How do you grip a protein surface where charged groups sit right beside nonpolar ones? This site on a PemK-like protein from Pseudomonadota mixes lysine, arginine and acidic side chains with a tyrosine ring, a proline and exposed backbone. A binder has to cover the nonpolar parts while finding partners for the polar groups it takes away from water.

Target sequence: MAITFTPNVGELIECDFGEFLTPPPNPIFDGIISPEIIKKRLVVVLNGRLPNECVLVVPISSSGNPNAVTRGFHVHLPTKLITVTKFYDRRDRWAIADCMTHVSKKRLFPIWNGPTLVKDYLPREVVTAIQKAAIKSLSASALLAPDVVAAPPKSTAK

Starting minibinder, 79 residues: SEEELLEEIRGLSAREFLDFSREQFEAGTNFRSVRGYQALIDRAKELDFSGLSDEEREQVEEYVLMYEKDREYWLEMEQ

Co-folded model of the target and the binder:
């Protein structure tokens, strides 16, 4: 059910963020409280190797927020970027990088298209845009480097 | 230069291909080049990975899928 593998940066996976408790917990801080993220969604992995088997993820939404896009917190994902499955049809989506969070691997599930496991990844250029949006959401735009050019591989240091 | 990158890719051993790929993804490198990603895909087809562990071979397979996704992205951008 939940994944047992270590996901790679840029990998698309399904994450179950859970639901708000009913009745609300006592004390109020137990569990997920509004407006924290909930529901089952696609996520993109930003780091699959956090300590204690956590994974750093960015949720993906099918609802656009023009203000968040203009502020650079959300990244539009054109309809062709994500493999169509029974549950995830062809539509515009957004990576909501200001909602970047760690989750247990126990919340992460493989994507299935019928009986077939779907292994899908966002292109490096798109992942970079999502990482930059996350940095902006940290109030850290000054840390952003100029656009990265391809570095030559280390040919002699092996 | 792109020429130097292509020559290096074409010379990678199986172990070097795995190490190269790990370094590039950890650094967040983006070649922005159909030719670069195609060369990596082609080199993976040429190499014999049987000397690597099962886990390492699975990692190579995943890197190749990622390179294929990147190549397709840049092919569309060239339109």

All the structures and outcomes here are computed, not measured.

At the start, the binder's fourth helix makes most of the contacts. Its Glu62, Leu65 and Met66 gather around target Tyr121, while its Lys69 and Glu76 pair with target Asp120 and Lys80. Binder Tyr73 and Trp74 lie against target Glu125, which Asn30 and Arg32 also reach from a binder loop. Each step alters the parent, meaning the best design so far, and is judged against it.

## Step 1: A shorter acid

What happens when E62D shortens an acidic side chain in helix 4?

Result: The variant ranks higher and becomes the parent. Asp62 keeps the hydrogen bonds to target Asn8 and Tyr121 and the salt bridge to Lys119. It also packs against Tyr121 and no longer sits near the negative charge of target Glu11. The shorter reach seems to place the carboxylate better.

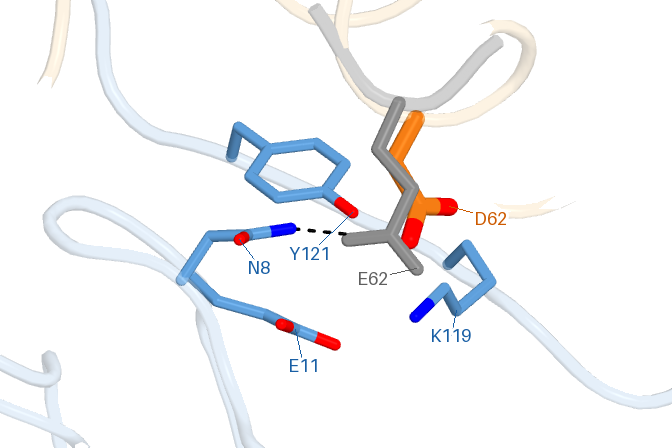
E62D, with the old side chain in gray, the new one in orange, and target Asn8, Glu11, Lys119 and Tyr121 in blue. Each close-up shows one of several predicted models, with close polar atoms joined by dashes; the text counts only contacts that most of the models share.

## Step 2: Histidine and glutamine

How does the binder respond to R32H+M66Q, one change in the loop and one in helix 4?

Result: The pair is predicted to destabilize the complex greatly, and no reliable pose emerges. In the parent, Arg32 forms a salt bridge with target Glu125, and Met66 rests on target Asn8 and Tyr121. Histidine is shorter than arginine and mostly neutral, while glutamine is more polar than methionine, so either change could be responsible.

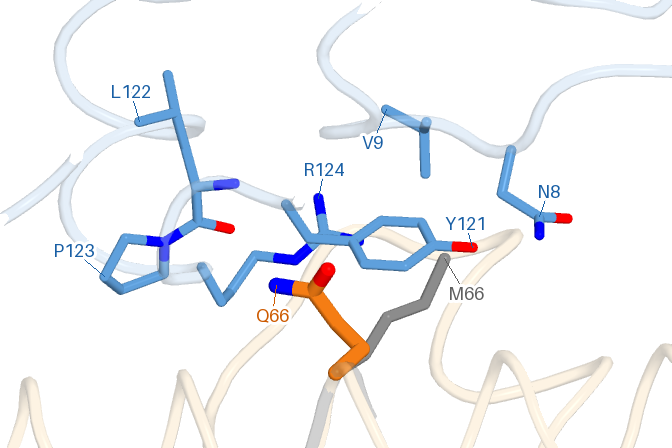
M66Q laid onto the parent's pose, among target residues including Asn8, Val9, Tyr121 and Arg124.

## Step 3: Histidine at 76

Can histidine stand in for glutamate near the end of helix 4, as in E76H?

Result: The design ranks far lower, and its position on the target is uncertain. The parent's Glu76 lies against target Lys80 and forms a salt bridge with it. A mostly neutral ring probably cannot replace that attraction.

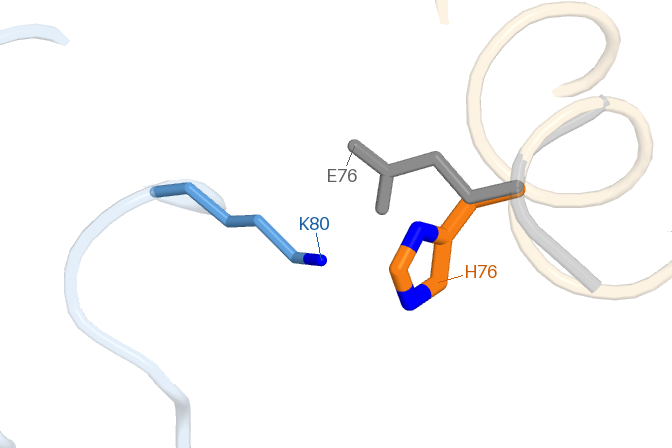
E76H superimposed on the parent's pose, beside target Lys80.

## Step 4: Arginine at 76

What about E76R, which puts a long, positive side chain at the same position?

Result: This too ranks far lower, with no dependable pose. Arginine would face target Lys80 with a like charge where glutamate offers an opposite one. Together, the two substitutions suggest that the negative charge matters here.

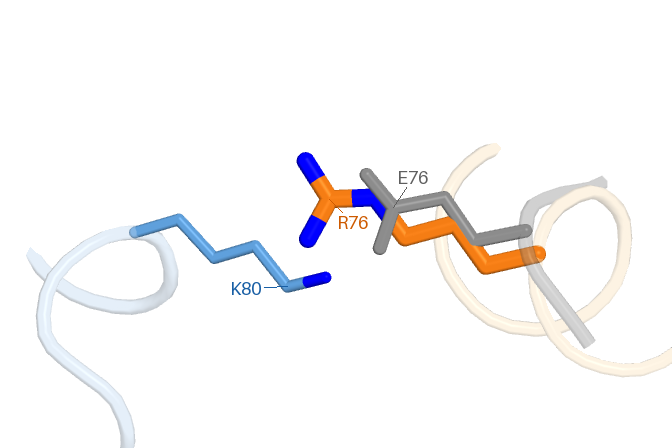
E76R laid onto the parent's pose, next to target Lys80.

## Step 5: Two acidic substitutions

What follows from N30D+D62E, which adds an acid to the loop and restores the longer one in helix 4?

Result: A large destabilization is predicted, and the binder cannot be placed with confidence. The parent's Asn30 hydrogen-bonds to target Glu125, which an aspartate would be expected to repel. D62E also undoes step 1, so the loss cannot be assigned to the loop alone.

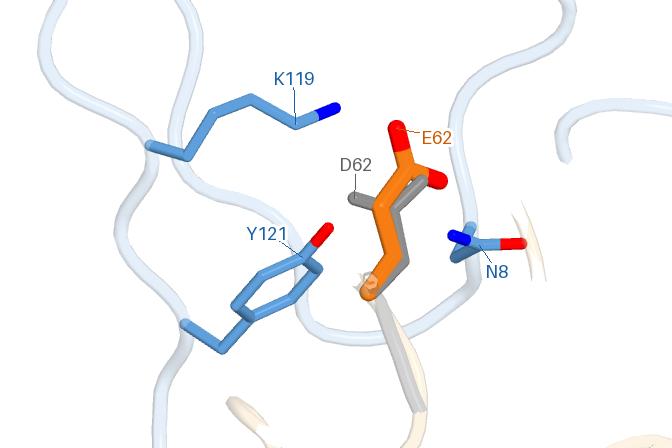
D62E overlaid on the parent's pose, with target Asn8, Lys119 and Tyr121.

## Step 6: Tyrosine and arginine

How do two larger side chains, D62Y+M66R, fare on neighboring turns of helix 4?

Result: The variant ranks lower. Tyr62 packs against target Asn8 and Tyr121 but gives up aspartate's hydrogen bonds and its salt bridge to Lys119. Arg66 stays on Tyr121 and hydrogen-bonds to the backbone of target Val9, yet brings its charge near target Arg124. The binder shifts, and its Phe25 settles against Arg124. The new contacts apparently do not repay the poorer charge pairing.

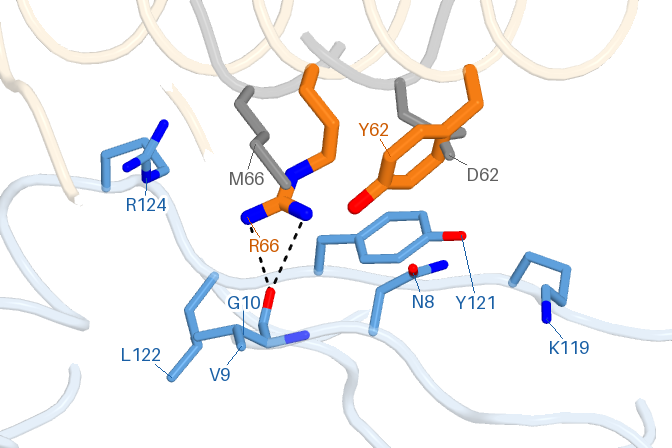
D62Y+M66R, with target residues including Asn8, Val9, Lys119, Tyr121 and Arg124.

## Step 7: A ring at 65

Does the site prefer an aromatic ring to leucine in helix 4, as offered by L65Y?

Result: The change is predicted to destabilize the complex. Leu65 lies against target Lys119 and Tyr121. Tyr65 keeps the Tyr121 contact but trades packing on Lys119 for a hydrogen bond to its backbone. Leucine's nonpolar fit may be worth more than that bond.

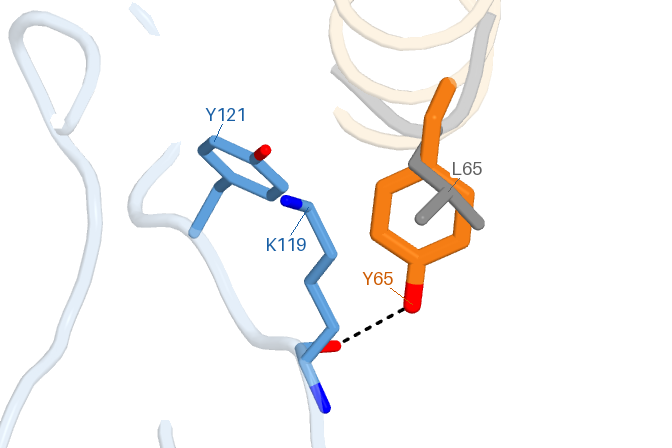
L65Y beside target Lys119 and Tyr121.

## Step 8: Aspartate at 16

What does shortening an acid do in helix 2, with E16D?

Result: The ranking is essentially unchanged, and the parent stays. The pose moves, but neither Glu16 nor Asp16 holds a lasting contact with the target, which may be why length matters little here.

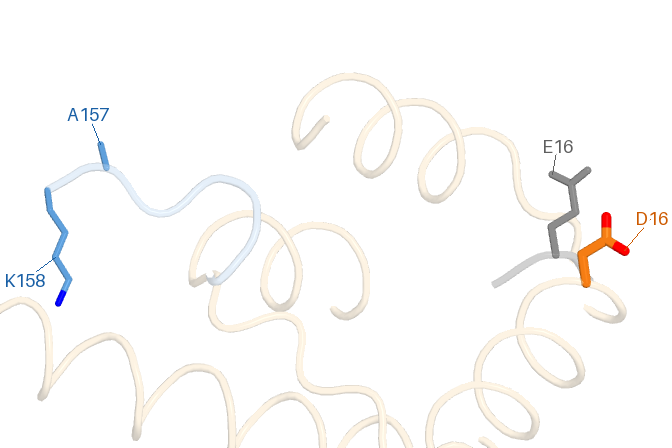
E16D, shown with target Ala157 and Lys158.

## Step 9: Two lysines

What is the effect of E26K+Y73K, which places lysines in helices 2 and 4?

Result: The design ranks far below the parent and has no trustworthy pose. The parent's Glu26 makes no consistent target contact, whereas its Tyr73 covers target Pro123 and Glu125. Losing that broad ring is a plausible cause, though the charge reversal at 26 may contribute.

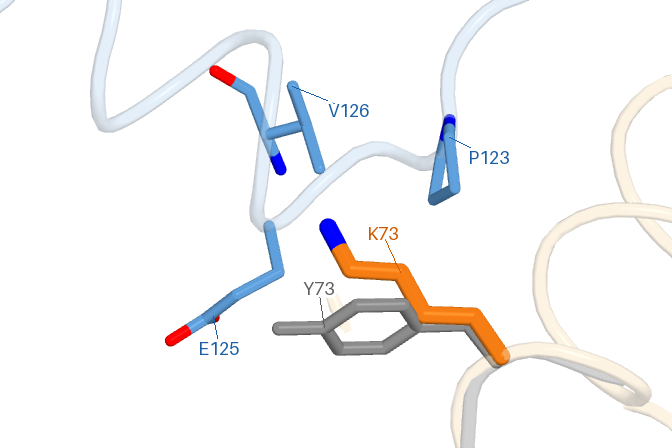
Y73K laid onto the parent's pose, near target Pro123, Glu125 and Val126.

## Step 10: A polar ring at 25

What happens when F25H puts a smaller, polar ring in helix 2?

Result: This is predicted to stabilize the complex, and it is carried forward. Phe25 only grazes target Val9 and Arg124. His25 packs against Val9 and hydrogen-bonds to its backbone, while binder Lys69 picks up a hydrogen bond to the backbone of target Leu81. Histidine probably suits this spot because its ring nitrogens can pair with exposed backbone, as phenylalanine's ring cannot.

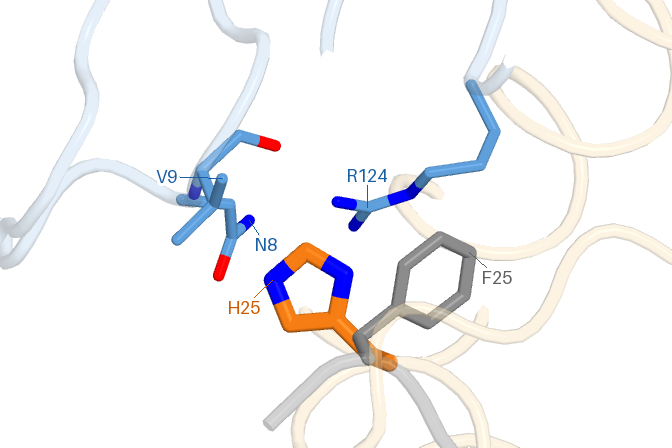
F25H with target Asn8, Val9 and Arg124.

## Step 11: Tyrosine and threonine

How does N30Y+D62T fare, with a ring in the loop and a small neutral residue in helix 4?

Result: It ranks far lower. Tyr30 rests on target Arg124 and Glu125 but lacks asparagine's hydrogen bond. Thr62 still touches target Tyr121 but loses the bond to Asn8 and the salt bridge to Lys119. In the shifted pose, binder Tyr73 gains a hydrogen bond to Glu125, seemingly too little to offset polar losses at both positions.

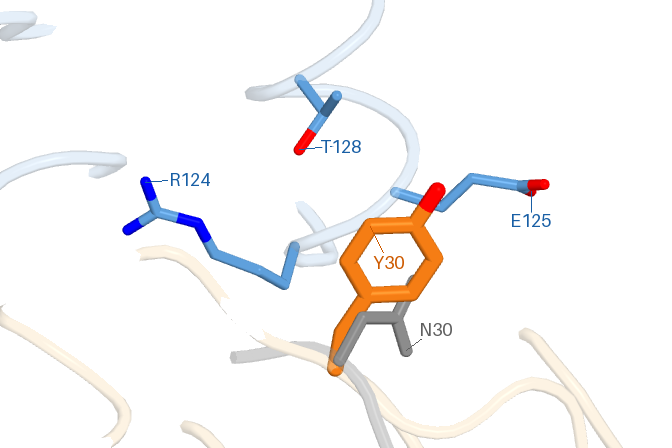
N30Y near target Arg124, Glu125 and Thr128.

## Step 12: Glutamate at 19

Does lengthening an acid in helix 2, through D19E, make a difference?

Result: The variant ranks about level with the parent and is not kept. Although the binder moves, neither Asp19 nor Glu19 engages the target steadily, and the charge stays the same.

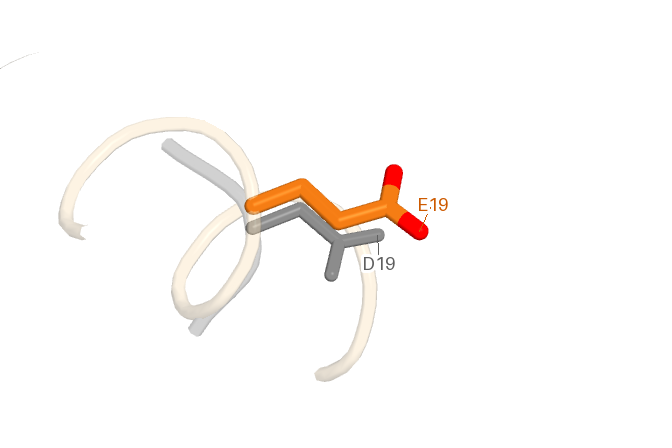
D19E, with no target residue near enough to be drawn.

## Step 13: Glycine at 66

What if M66G removes a side chain from helix 4?

Result: The predicted destabilization is large, with no convincing pose. Met66 packs against target Asn8 and Tyr121 in the parent. Glycine would leave that surface uncovered, and its flexibility may also loosen the helix that carries most of the interface.

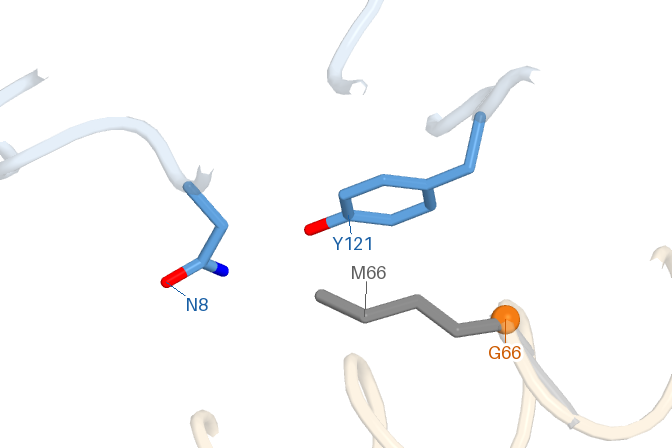
M66G superimposed on the parent's pose, with target Asn8 and Tyr121.

## Step 14: Tyrosine at 30

How does the loop change N30Y behave by itself?

Result: It ranks lower. Tyr30 again lies against target Arg124 and Glu125 without asparagine's hydrogen bond. Binder Tyr73 gains a bond to Glu125 and binder Asp70 meets target Pro123, but Asp62 loses its packing on target Tyr121. The drop is smaller than in step 11, which shares this parent, suggesting that D62T does additional harm there.

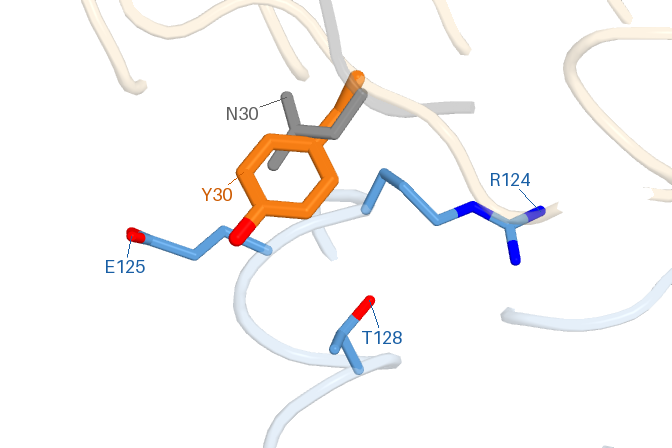
N30Y alongside target Arg124, Glu125 and Thr128.

## Step 15: Glycine at 30

Would the same loop position do better with no side chain, as in N30G?

Result: The change is predicted to destabilize the complex. Asn30 touches target Arg124 and hydrogen-bonds to Glu125, and Gly30 maintains neither contact. Tyrosine and glycine differ greatly in size but both lose that bond, which points to it as the useful feature.

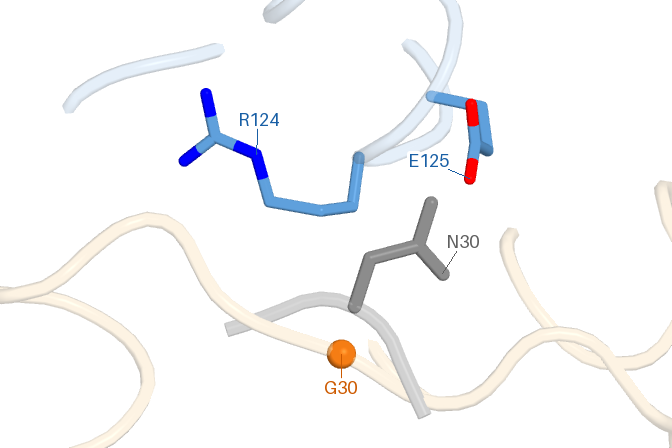
N30G beside target Arg124 and Glu125.

## Step 16: An acid at 74

What comes of W74E, which exchanges a large ring in helix 4 for a carboxylate?

Result: The variant falls far down the ranking, and no bound arrangement is reliably predicted. The parent's Trp74 lies against target Glu125. Glutamate would remove that broad contact and bring two negative charges together, and both effects probably count.

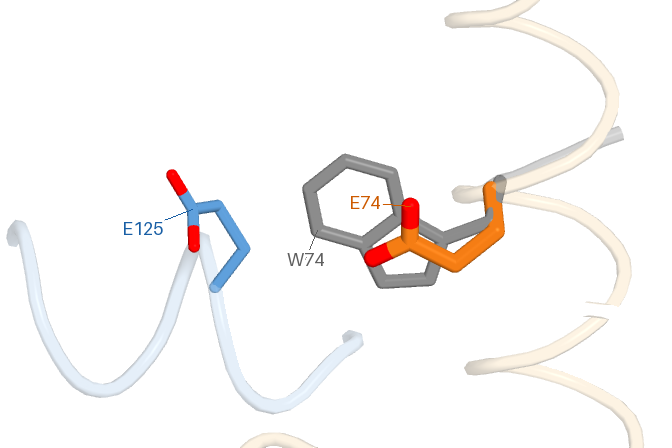
W74E laid onto the parent's pose, next to target Glu125.

## Step 17: Alanine and lysine

And what of L65A+W74K, which trims one helix 4 side chain and makes another positive?

Result: Together they are predicted to destabilize the complex severely. Ala65 still touches target Tyr121, and Lys74 replaces tryptophan's packing with a salt bridge to target Glu125. However, the pose shifts and binder Arg32 loses its own bridge to Glu125. Binder Asn30 and Lys69 also stop packing on target Arg124 and Tyr121, respectively. The new ion pair may merely displace an existing one, though neither change is tested alone.

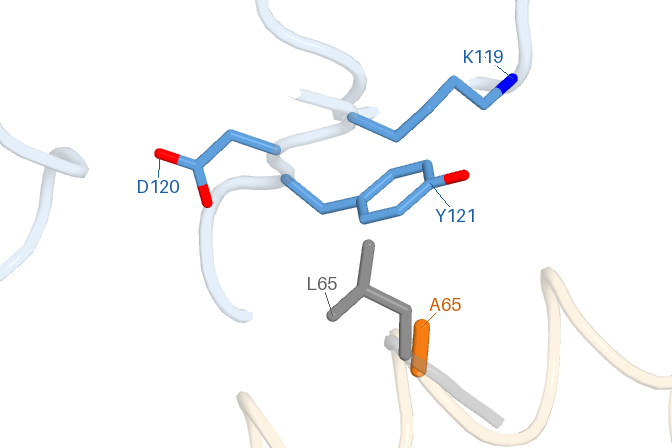
L65A with target Lys119, Asp120 and Tyr121.

## Step 18: Serine and isoleucine

What happens with N30S+G36I, a small hydroxyl side chain in the loop and a branched nonpolar one in helix 3?

Result: The design ranks higher, and both changes pass into the parent. Ser30 keeps the hydrogen bond to target Glu125 while giving up the packing on Arg124. Ile36, like the glycine before it, has no persistent target contact. The contacts do not explain the gain. Replacing glycine might steady helix 3, but neither change can be credited separately.

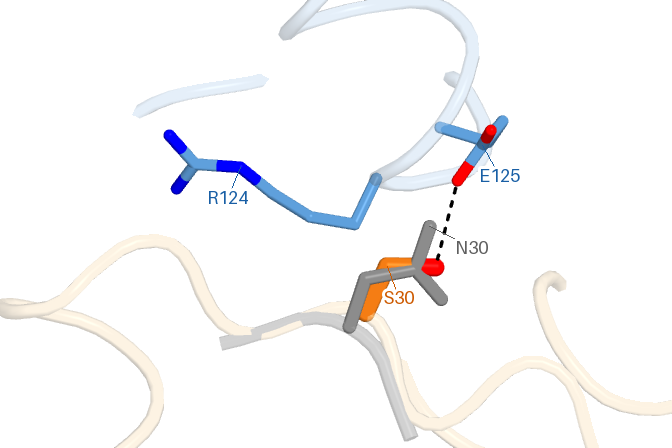
N30S near target Arg124 and Glu125.

## Step 19: Glutamate at 62

With the binder now altered elsewhere, how does D62E in helix 4 compare?

Result: It ranks lower, so aspartate stays. Glu62 keeps the hydrogen bond to target Asn8 and the salt bridge to Lys119 but loses the packing against Tyr121. As in step 1, the shorter acid appears to fit more closely while making the same polar contacts.

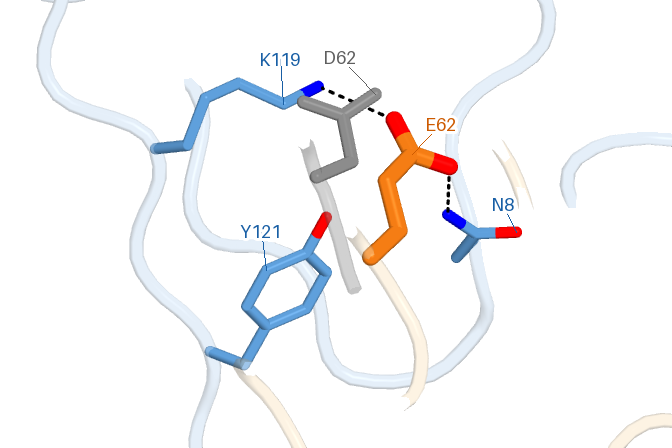
D62E with target Asn8, Lys119 and Tyr121.

## What this target wants

The best design comes from step 18. It carries F25H+N30S+G36I+E62D, ranks far higher than the start, and has a confidently predicted interface.

Final sequence: SEEELLEEIRGLSAREFLDFSREQHEAGTSFRSVRIYQALIDRAKELDFSGLSDEEREQVEDYVLMYEKDREYWLEMEQ

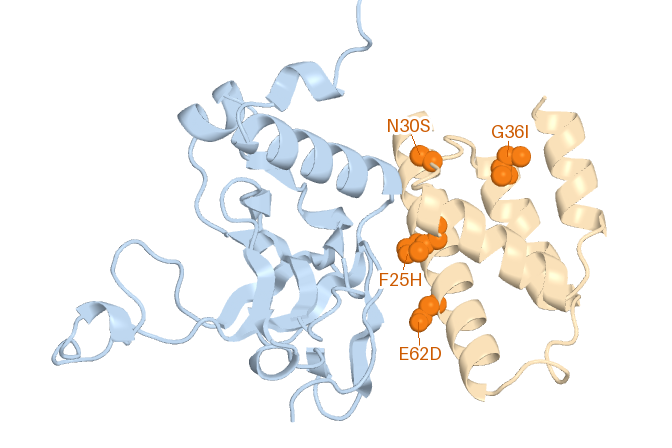
The whole final complex, with the target in pale blue, the binder in pale orange, and side chains that differ from the start as orange spheres.

The predictions favor a fourth helix that intersperses matched charges with packing side chains. At binder position 62 they favor aspartate, which meets target Asn8, Lys119 and Tyr121 at once, followed by nonpolar Leu65 and Met66 against Tyr121. Farther along, they favor aromatic rings at 73 and 74 over target Pro123, Glu125 and Val126, and an acid at 76 facing target Lys80, although Tyr73 is changed only as part of a pair. Binder Lys69 pairs with target Asp120, and binder Asp70 bonds to the backbone of target Arg124, but neither is varied.

Outside that helix, the predictions favor histidine at 25 beside target Val9. In the final model it packs there, and its hydrogen bond is now a backbone-mediated one with target Arg124. They also favor a small hydrogen-bonding residue at 30, serine or asparagine, which joins binder Arg32 in holding target Glu125. Swapping one acid for the other at 16 or 19 makes little difference.

The predictions disfavor placing like charges opposite target Lys80 or Glu125, reducing contact residues to glycine, and putting tyrosine at 30 or 65. Several lower-ranked variants gain a hydrogen bond or salt bridge, so weigh each new contact against the ones it displaces.